User: How can a nanobody grip a site where greasy side chains lie among charges and exposed backbone? The target is a serine/threonine-protein kinase from Xanthomonadales, possibly just one domain.

Target: MHGDEPGANDATEFIGDARAADAAGVLEPGMQLGPYLIRSVLGEGGMGRVYLAEQLRPVHREVALKLIREQVASPLARAYFDVERQALAQMQHPAIAQVFDAGTTEQGYPYLAMEVVEGVPVTRFCREQQLGRDARLALFARVCHGVQHAHQKGIIHRDLKPANVLVRRVDGTPMPKIIDFGIAIGGSAGSEG

Starting nanobody: QVQLVESGGGLVQAGGSLRLSCAASGFTLSKYDTHWYRQAPGKEREWVAAILAEGGKTHYADSVKGRFTISRDNAKNTVYLQMNSLKPEDTAVYYCNVLEPIGAIGIYRYWGQGTQVTVSA

Structure prediction before any mutation:
């Protein structure tokens, strides 16, 4: 019965398959992982799935919950995950999607709870808003400051491209957010000579 | 260019039924998960039901399970919410929602305008 999250703090522990969380590290809408109630699958890749989830406590908010399919089973793999997890949790920059929580399930699957970023890709924003050269350069500079911050924290974006920068206006100002900073799971640094 | 239009709300007595519709234009609904949310006066928005893009699997909040049925008609590019055995606590504005994922954690969100459902005692 480890598919149930015994630390969950609501009246509904799950509404779907009783064995889902234990069996595969795959969640469906209506299932719960700790304080996170799953609403949708946002994406799927070789490393795992990302869900839209509702955090139920301490306050309600939407989060992007990344669940890694590869279990952190060995002490060495766990140590690598913990180092990278701590670096990601320390990033705090206006141009970077914030990490709210990171950990592993009781079954050993790593997860990361992050800001859900709403907006349009930067190239679409620039085109639709008809931004002039100076405004585009200012926006690009904000992206560069975010990239620099991540590098200073030891986090390198493996696939930085315009599609991974979302923009919306905040108090009239175009503000970018870089998305898809990921955790590298699988111990690539530890196994190389 | 993308639009979602809800319809079918209204006033109904407890125990009654309503069928809500969410018609989409500008994109193919079956390529994305479609959700219904609701918001009662003085309360936060609450997830109600989902129909998944692949396979059309359906999921429901505990409060509506067994009473509500979500379905999709691909030919009409429309999602429905059949609401049976309605209770006064089902009174809310009901919203259709589709998410377009952008990368791993980004979204572009499409919402309808909402349709009012009122269930009298």
């Amino acid at each position: 019965m480890h598919g149930d999250e015994p630390g969950a703090n609501d009246a509904t522990e799950f509404i779907g398959d009783a064995r889902a969380a234990d069996a595969a590290g795959v969640l469906e809408p209506g299932m719960q992982l700790g304080p996170y109630l799953i609403r949708s699958v946002l994406g799927e890749g070789g490393m795992g799935r990302v869900y839209l989830a509702e955090q139920l406590r301490p306050v309600h908010r939407e989060v992007a919950l990344k669940l890694i399919r590869e279990q952190v089973a060995s002490p060495l793999a766990r140590a690598y995950f913990d180092v990278e997890r701590q670096a990601l949790a320390q990033m705090q920059h206006p141009a970077i999607a914030q990490v709210f929580d990171a950990g592993t399930t009781e079954q050993g699957y790593p997860y990361l709870a992050m800001e859900v970023v709403e907006g349009v890709p930067v190239t679409r924003f620039c085109r639709e808003q008809q931004l002039g050269r100076d405004a585009r350069l200012a926006l690009f500079a904000r992206v560069c400051h975010g990239v620099q911050h991540a590098h200073q924290k030891g986090i390198i974006h493996r696939d930085l491209k315009p599609a991974n920068v979302l923009v919306r206006r905040v108090d009239g100002t175009p503000m970018p957010k870089i998305i898809d900073f990921g955790i590298a799971i699988g111990g690539s640094a530890g196994s190389e000579g | 260019q993308v639009q979602l239009v809800e319809s079918g709300g209204g006033l109904v007595q407890a125990g009654g039924s309503l069928r809500l519709s969410c018609a989409a234009s500008g994109f193919t609904l079956s390529k994305y998960d479609t959700h219904w949310y609701r918001q009662a006066p003085g309360k936060e928005r609450e997830w109600v039901a989902a129909i998944l893009a692949e396979g059309g699997k359906t999921h429901y909040a505990d409060s509506v399970k067994g009473r509500f049925t979500i379905s999709r008609d691909n030919a009409k590019n429309t999602v429905y919410l059949q609401m049976n055995s309605l209770k006064p606590e089902d009174t809310a504005v009901y919203y259709c929602n589709v998410l377009e994922p952008i990368g791993a954690i980004g979204i572009y969100r499409y919402w309808g305008q909402g349709t009012q459902v009122t269930v009298s005692a």

Advisor: It must cover the greasy patches without stranding polar groups. All structures and outcomes here come from comparing computed models, not from measurement. Numbering runs sequentially along each chain, and substitutions are always in the binder.

User: Is glycine 106 to valine, in CDR3, predicted to strengthen or weaken binding?

Advisor: Predicted to weaken it greatly. Glycine grazes the target's Val117, Leu166 and Ile179, whereas the valine design has no reliable placement. There may be no room for a side chain.

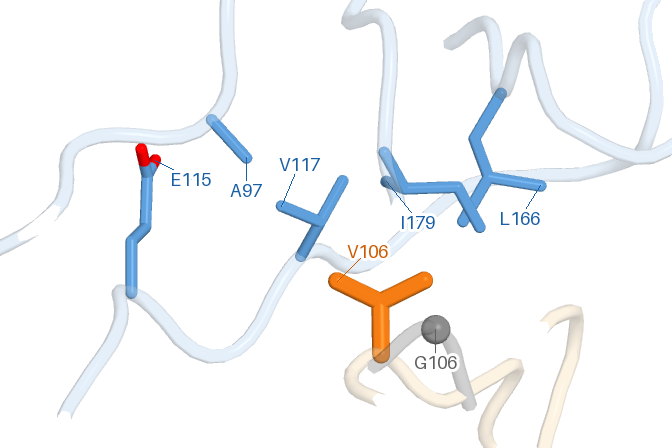
Glycine 106 to valine near the target's Val117, Leu166 and Ile179, with the old side chain gray, the new orange and target residues blue. The close-ups each come from a single predicted structure, whose polar contacts are dashed; a bond that most other predictions lack is treated as absent in the text.

User: Where does tyrosine 108 to leucine land relative to the running best?

Advisor: Above it in the predictions, so it carries forward. Tyrosine rests against the target's Val120; leucine only brushes Gly119, Val120 and Arg124. The binder's Asp33 also loses its hydrogen bond to target Ser40, so the contacts leave the gain unexplained.

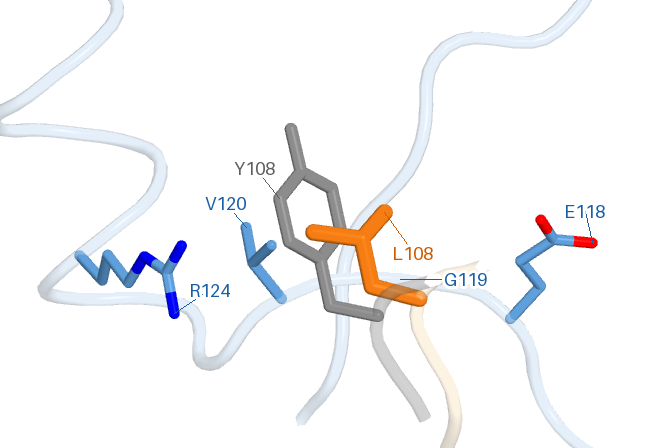
Tyrosine 108 to leucine beside target Gly119, Val120 and Arg124.

User: Is arginine 109 to serine harmful or helpful to the complex?

Advisor: Very harmful, as modelled. Arginine forms a salt bridge with the target's Glu62, and the serine design finds no dependable fit. That charge pair may matter in this particular version of the loop.

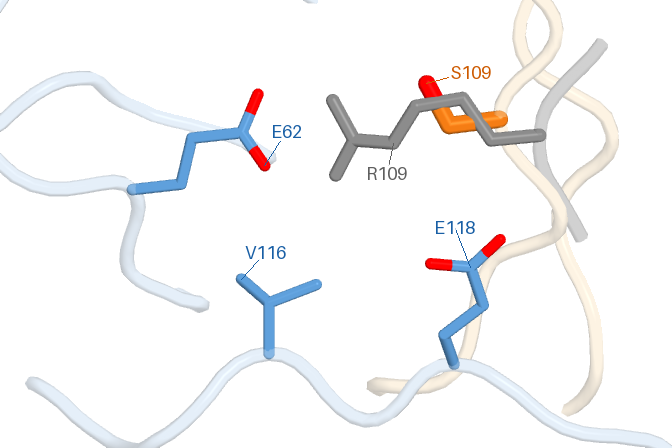
Arginine 109 to serine near target Glu62 and Glu118.

User: True or false: leucine 99 to serine with isoleucine 105 to leucine would favor binding.

Advisor: False; the pair is predicted to disfavor it strongly, leaving the docking uncertain. The binder's Leu99 covers target Leu52, while its Ile105 nestles against target Ala64, Met114, Val117 and Ile179. Lost hydrophobic cover or altered branching could be responsible.

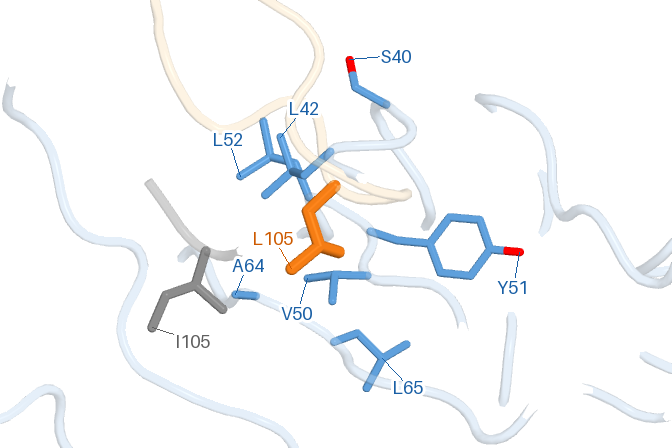
Isoleucine 105 to leucine, overlaid on the earlier pose, near target Leu42, Val50 and Ala64.

User: Should glycine 106 to proline strengthen or weaken binding?

Advisor: It is predicted to weaken it sharply. Glycine's light contact with target Val117 and Leu166 gives way to an unresolved complex. Proline adds bulk, restricts the backbone and removes an amide hydrogen, any of which might disrupt this stretch.

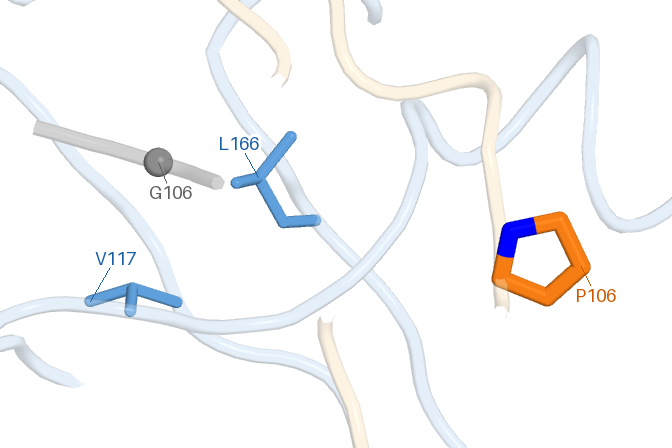
Glycine 106 to proline, overlaid on the earlier pose, beside target Val117 and Leu166.

User: Where does alanine 104 to aspartate with leucine 108 to asparagine rank?

Advisor: Above the running best in the models, and both are kept. Alanine only skims the target; aspartate forms a salt bridge with its Lys66 and hydrogen bonds with its Asp180, despite the like charge. Asparagine sits closer against target Val120 than leucine, and binder Asp33 regains its bond to target Ser40, though binder Trp47 leaves target Gly30. Neither substitution can take sole credit.

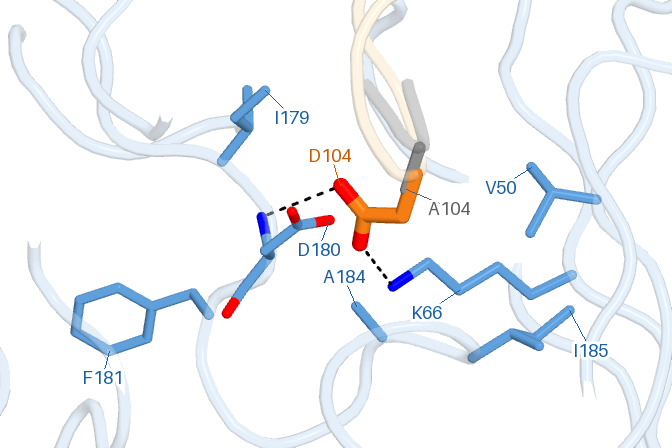
Alanine 104 to aspartate near target Lys66 and Asp180.

User: Does isoleucine 107 to histidine help or harm?

Advisor: It does major predicted harm, with no trustworthy arrangement emerging. Isoleucine lies against the target's Leu42, Val116 and Glu118, while its backbone bonds to that of target Val117 and Gly119. A polar ring probably fits this largely greasy spot poorly.

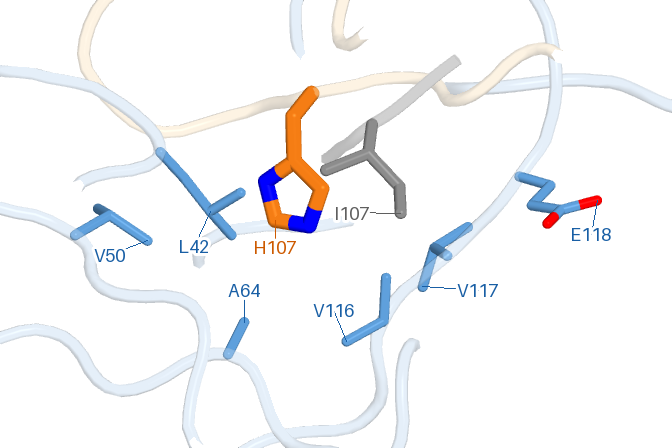
Isoleucine 107 to histidine among target Leu42, Val116 and Glu118.

User: True or false: aspartate 104 to serine would favor binding.

Advisor: False; predicted binding is about the same, and aspartate stays. Serine gives up the salt bridge to target Lys66 but still hydrogen-bonds to target Asp180, while binder Lys57 gains packing against target Glu28. The bridge seems dispensable, perhaps because losing the charge also relieves repulsion from Asp180.

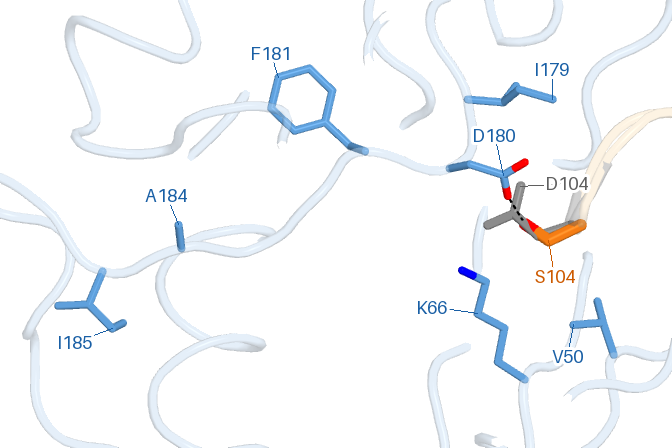
Aspartate 104 to serine near target Lys66 and Asp180.

User: Would isoleucine 107 to lysine strengthen or weaken binding?

Advisor: Weaken it severely, by prediction. Isoleucine's packing and backbone pairing give way to an uncertain placement. Although target Glu118 offers an opposite charge, compact hydrophobic shape appears more valuable here.

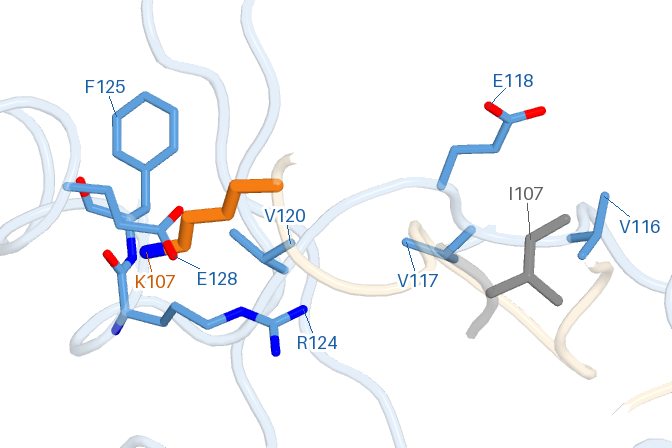
Isoleucine 107 to lysine, overlaid on the earlier pose, near target Val116 and Glu118.

User: Where does proline 101 to isoleucine with glycine 106 to phenylalanine land?

Advisor: Far below the running best, with no convincing modelled complex. Proline contacts target Leu42, and glycine lies just beside target Val117 and Leu166. Phenylalanine is the likelier culprit, given valine and proline at 106, but this design cannot separate the substitutions.

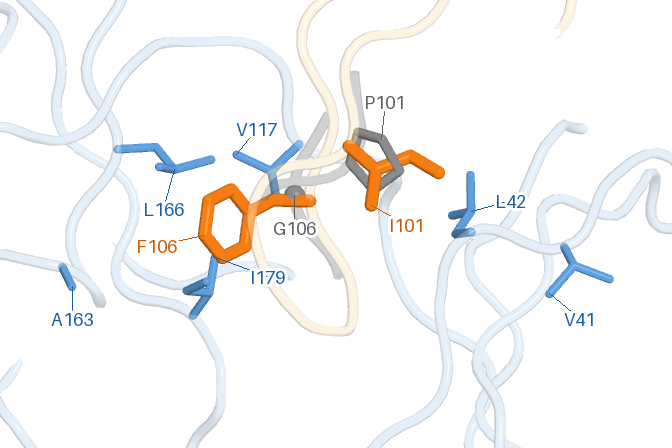
Proline 101 to isoleucine and glycine 106 to phenylalanine near target Leu42, Val117 and Leu166.

User: Is isoleucine 107 to methionine with arginine 109 to leucine harmful or helpful?

Advisor: Predicted to be very harmful; the binder has no settled position. Methionine replaces the branched side chain against target Leu42 and Val116, and leucine cannot reproduce arginine's salt bridges to target Glu62 and Glu118. Either could contribute.

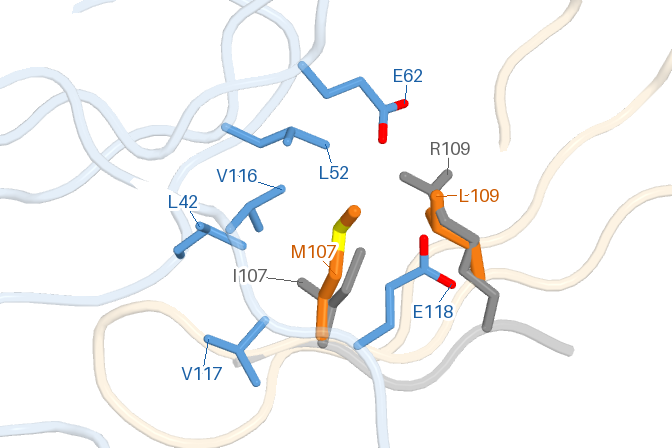
Isoleucine 107 to methionine and arginine 109 to leucine near target Leu42, Glu62 and Glu118.

User: True or false: glycine 103 to serine with arginine 109 to serine would favor binding.

Advisor: True in the predictions, making this the running best. At 103, faint contacts shift from target Ile179 and Asp180 to Leu42, Leu166 and Ile179. At 109, serine trades the salt bridges for side-chain and backbone hydrogen bonds to target Glu118. Binder Asp104 moves onto target Val50, losing its Lys66 bridge and backbone bond to Asp180, and binder Pro101 loosens from target Leu42. Serine 109 fares badly in the earlier loop, so its effect seems to depend on the residues at 103, 104 or 108.

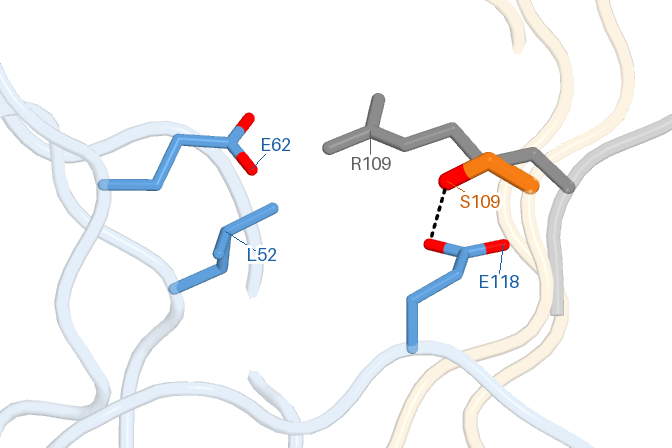
Arginine 109 to serine near target Glu62 and Glu118.

User: Does asparagine 108 to glycine with serine 109 to asparagine strengthen or weaken binding?

Advisor: It weakens predicted binding greatly. Glycine abandons target Val120, and the new asparagine bonds to target Glu118 but lacks serine's backbone bond. Binder Tyr110 loses a hydrogen bond to target Arg124, though binder Pro101 regains target Leu42. This end of the loop may be loosening.

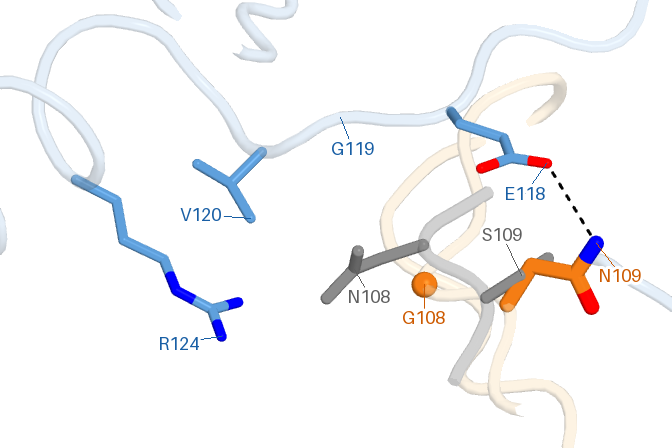
Asparagine 108 to glycine and serine 109 to asparagine near target Glu118, Val120 and Arg124.

User: Where does serine 109 to valine, alone, land?

Advisor: Below the running best, as computed. Valine touches target Glu118 without serine's hydrogen bonds, suggesting that this carboxylate prefers a polar partner.

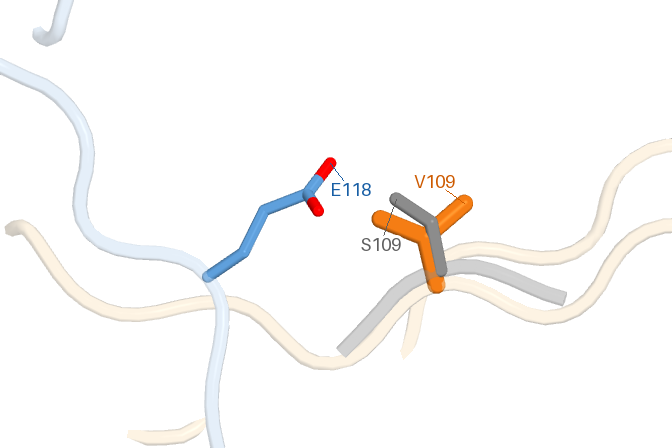
Serine 109 to valine beside target Glu118.

User: Is lysine 57 to serine, in CDR2, with proline 101 to isoleucine harmful or helpful?

Advisor: Helpful, the models suggest, and both carry forward. Serine forfeits lysine's salt bridge with target Glu28. Isoleucine packs against target Leu42, which proline only grazes, while binder Ile107 releases it. Better hydrophobic cover from 101 is a plausible cause, though not isolated.

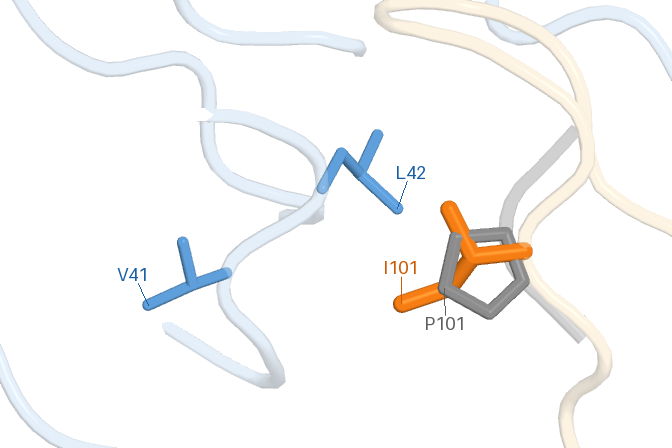
Proline 101 to isoleucine beside target Val41 and Leu42.

User: True or false: serine 103 to arginine with asparagine 108 to aspartate would favor binding.

Advisor: False; it is expected to disfavor binding heavily, and no credible docking results. Serine sits lightly by target Leu42 and Ile179, where arginine may be too bulky. Aspartate puts charge where asparagine meets target Val120, so either could be costly.

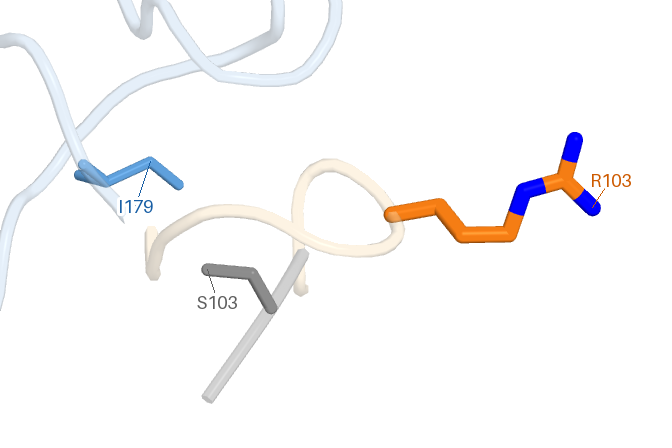
Serine 103 to arginine, overlaid on the earlier pose, near target Ile179.

User: Would aspartate 104 to threonine with isoleucine 105 to leucine strengthen or weaken binding?

Advisor: Predicted to weaken it markedly, leaving the complex ill-defined. Aspartate rests on target Val50, and isoleucine fills the pocket by target Ala64, Met114 and Ile179. Both designs with leucine 105 fare badly, hinting that branching matters, but neither tests it alone.

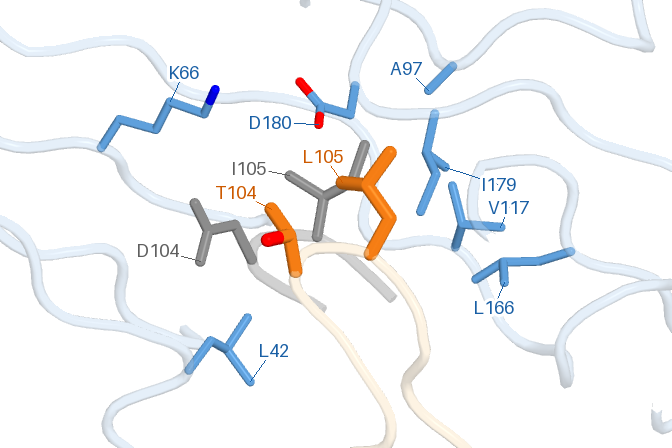
Aspartate 104 to threonine and isoleucine 105 to leucine, overlaid on the earlier pose, near target Val117, Ile179 and Asp180.

User: Which design is best overall?

Advisor: The one carrying Ser57, Ile101, Ser103, Asp104, Asn108 and Ser109. It is predicted to bind far better than the start, with a confidently modelled interface.

Final nanobody: QVQLVESGGGLVQAGGSLRLSCAASGFTLSKYDTHWYRQAPGKEREWVAAILAEGGSTHYADSVKGRFTISRDNAKNTVYLQMNSLKPEDTAVYYCNVLEIISDIGINSYWGQGTQVTVSA

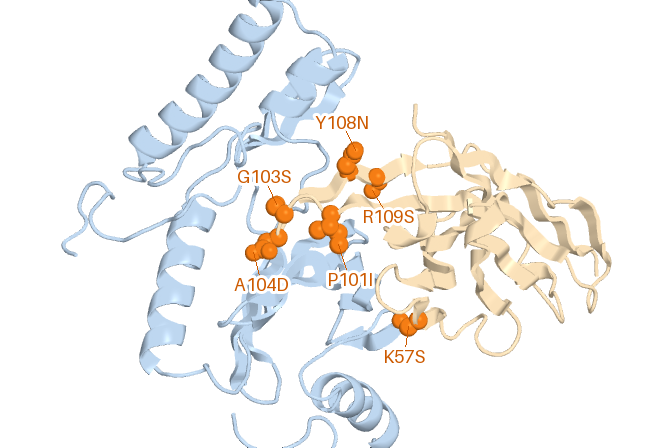
The final complex, with the target pale blue, the binder pale orange and side chains differing from the start as orange spheres.

User: What does this target want from a binder?

Advisor: The predictions favor a hydrophobic CDR3 whose backbone pairs with target Val117 and Gly119. Binder Ile105 fills the pocket by target Ala64, Met114 and Ile179, Gly106 stays minimal, and Ile107 lies against target Val116. Binder Leu99, Ile101 and Ile102 cover target Leu52, Leu42 and Leu166, respectively.

Around that core, the favored loop has serine at 103, aspartate or serine at 104, asparagine at 108 against target Val120, and serine at 109 bonding to target Glu118. Binder Asp33 and His35 bond to target Ser40, and binder Trp47, Leu52 and His59 gather on target Pro29, though none of these is varied.

The models argue against side chains at 106, histidine or lysine at 107, valine at 109 and, less certainly, leucine at 105. Salt bridges from 57, 104 and 109 appear expendable, but the one from 109 only in a suitable surrounding loop.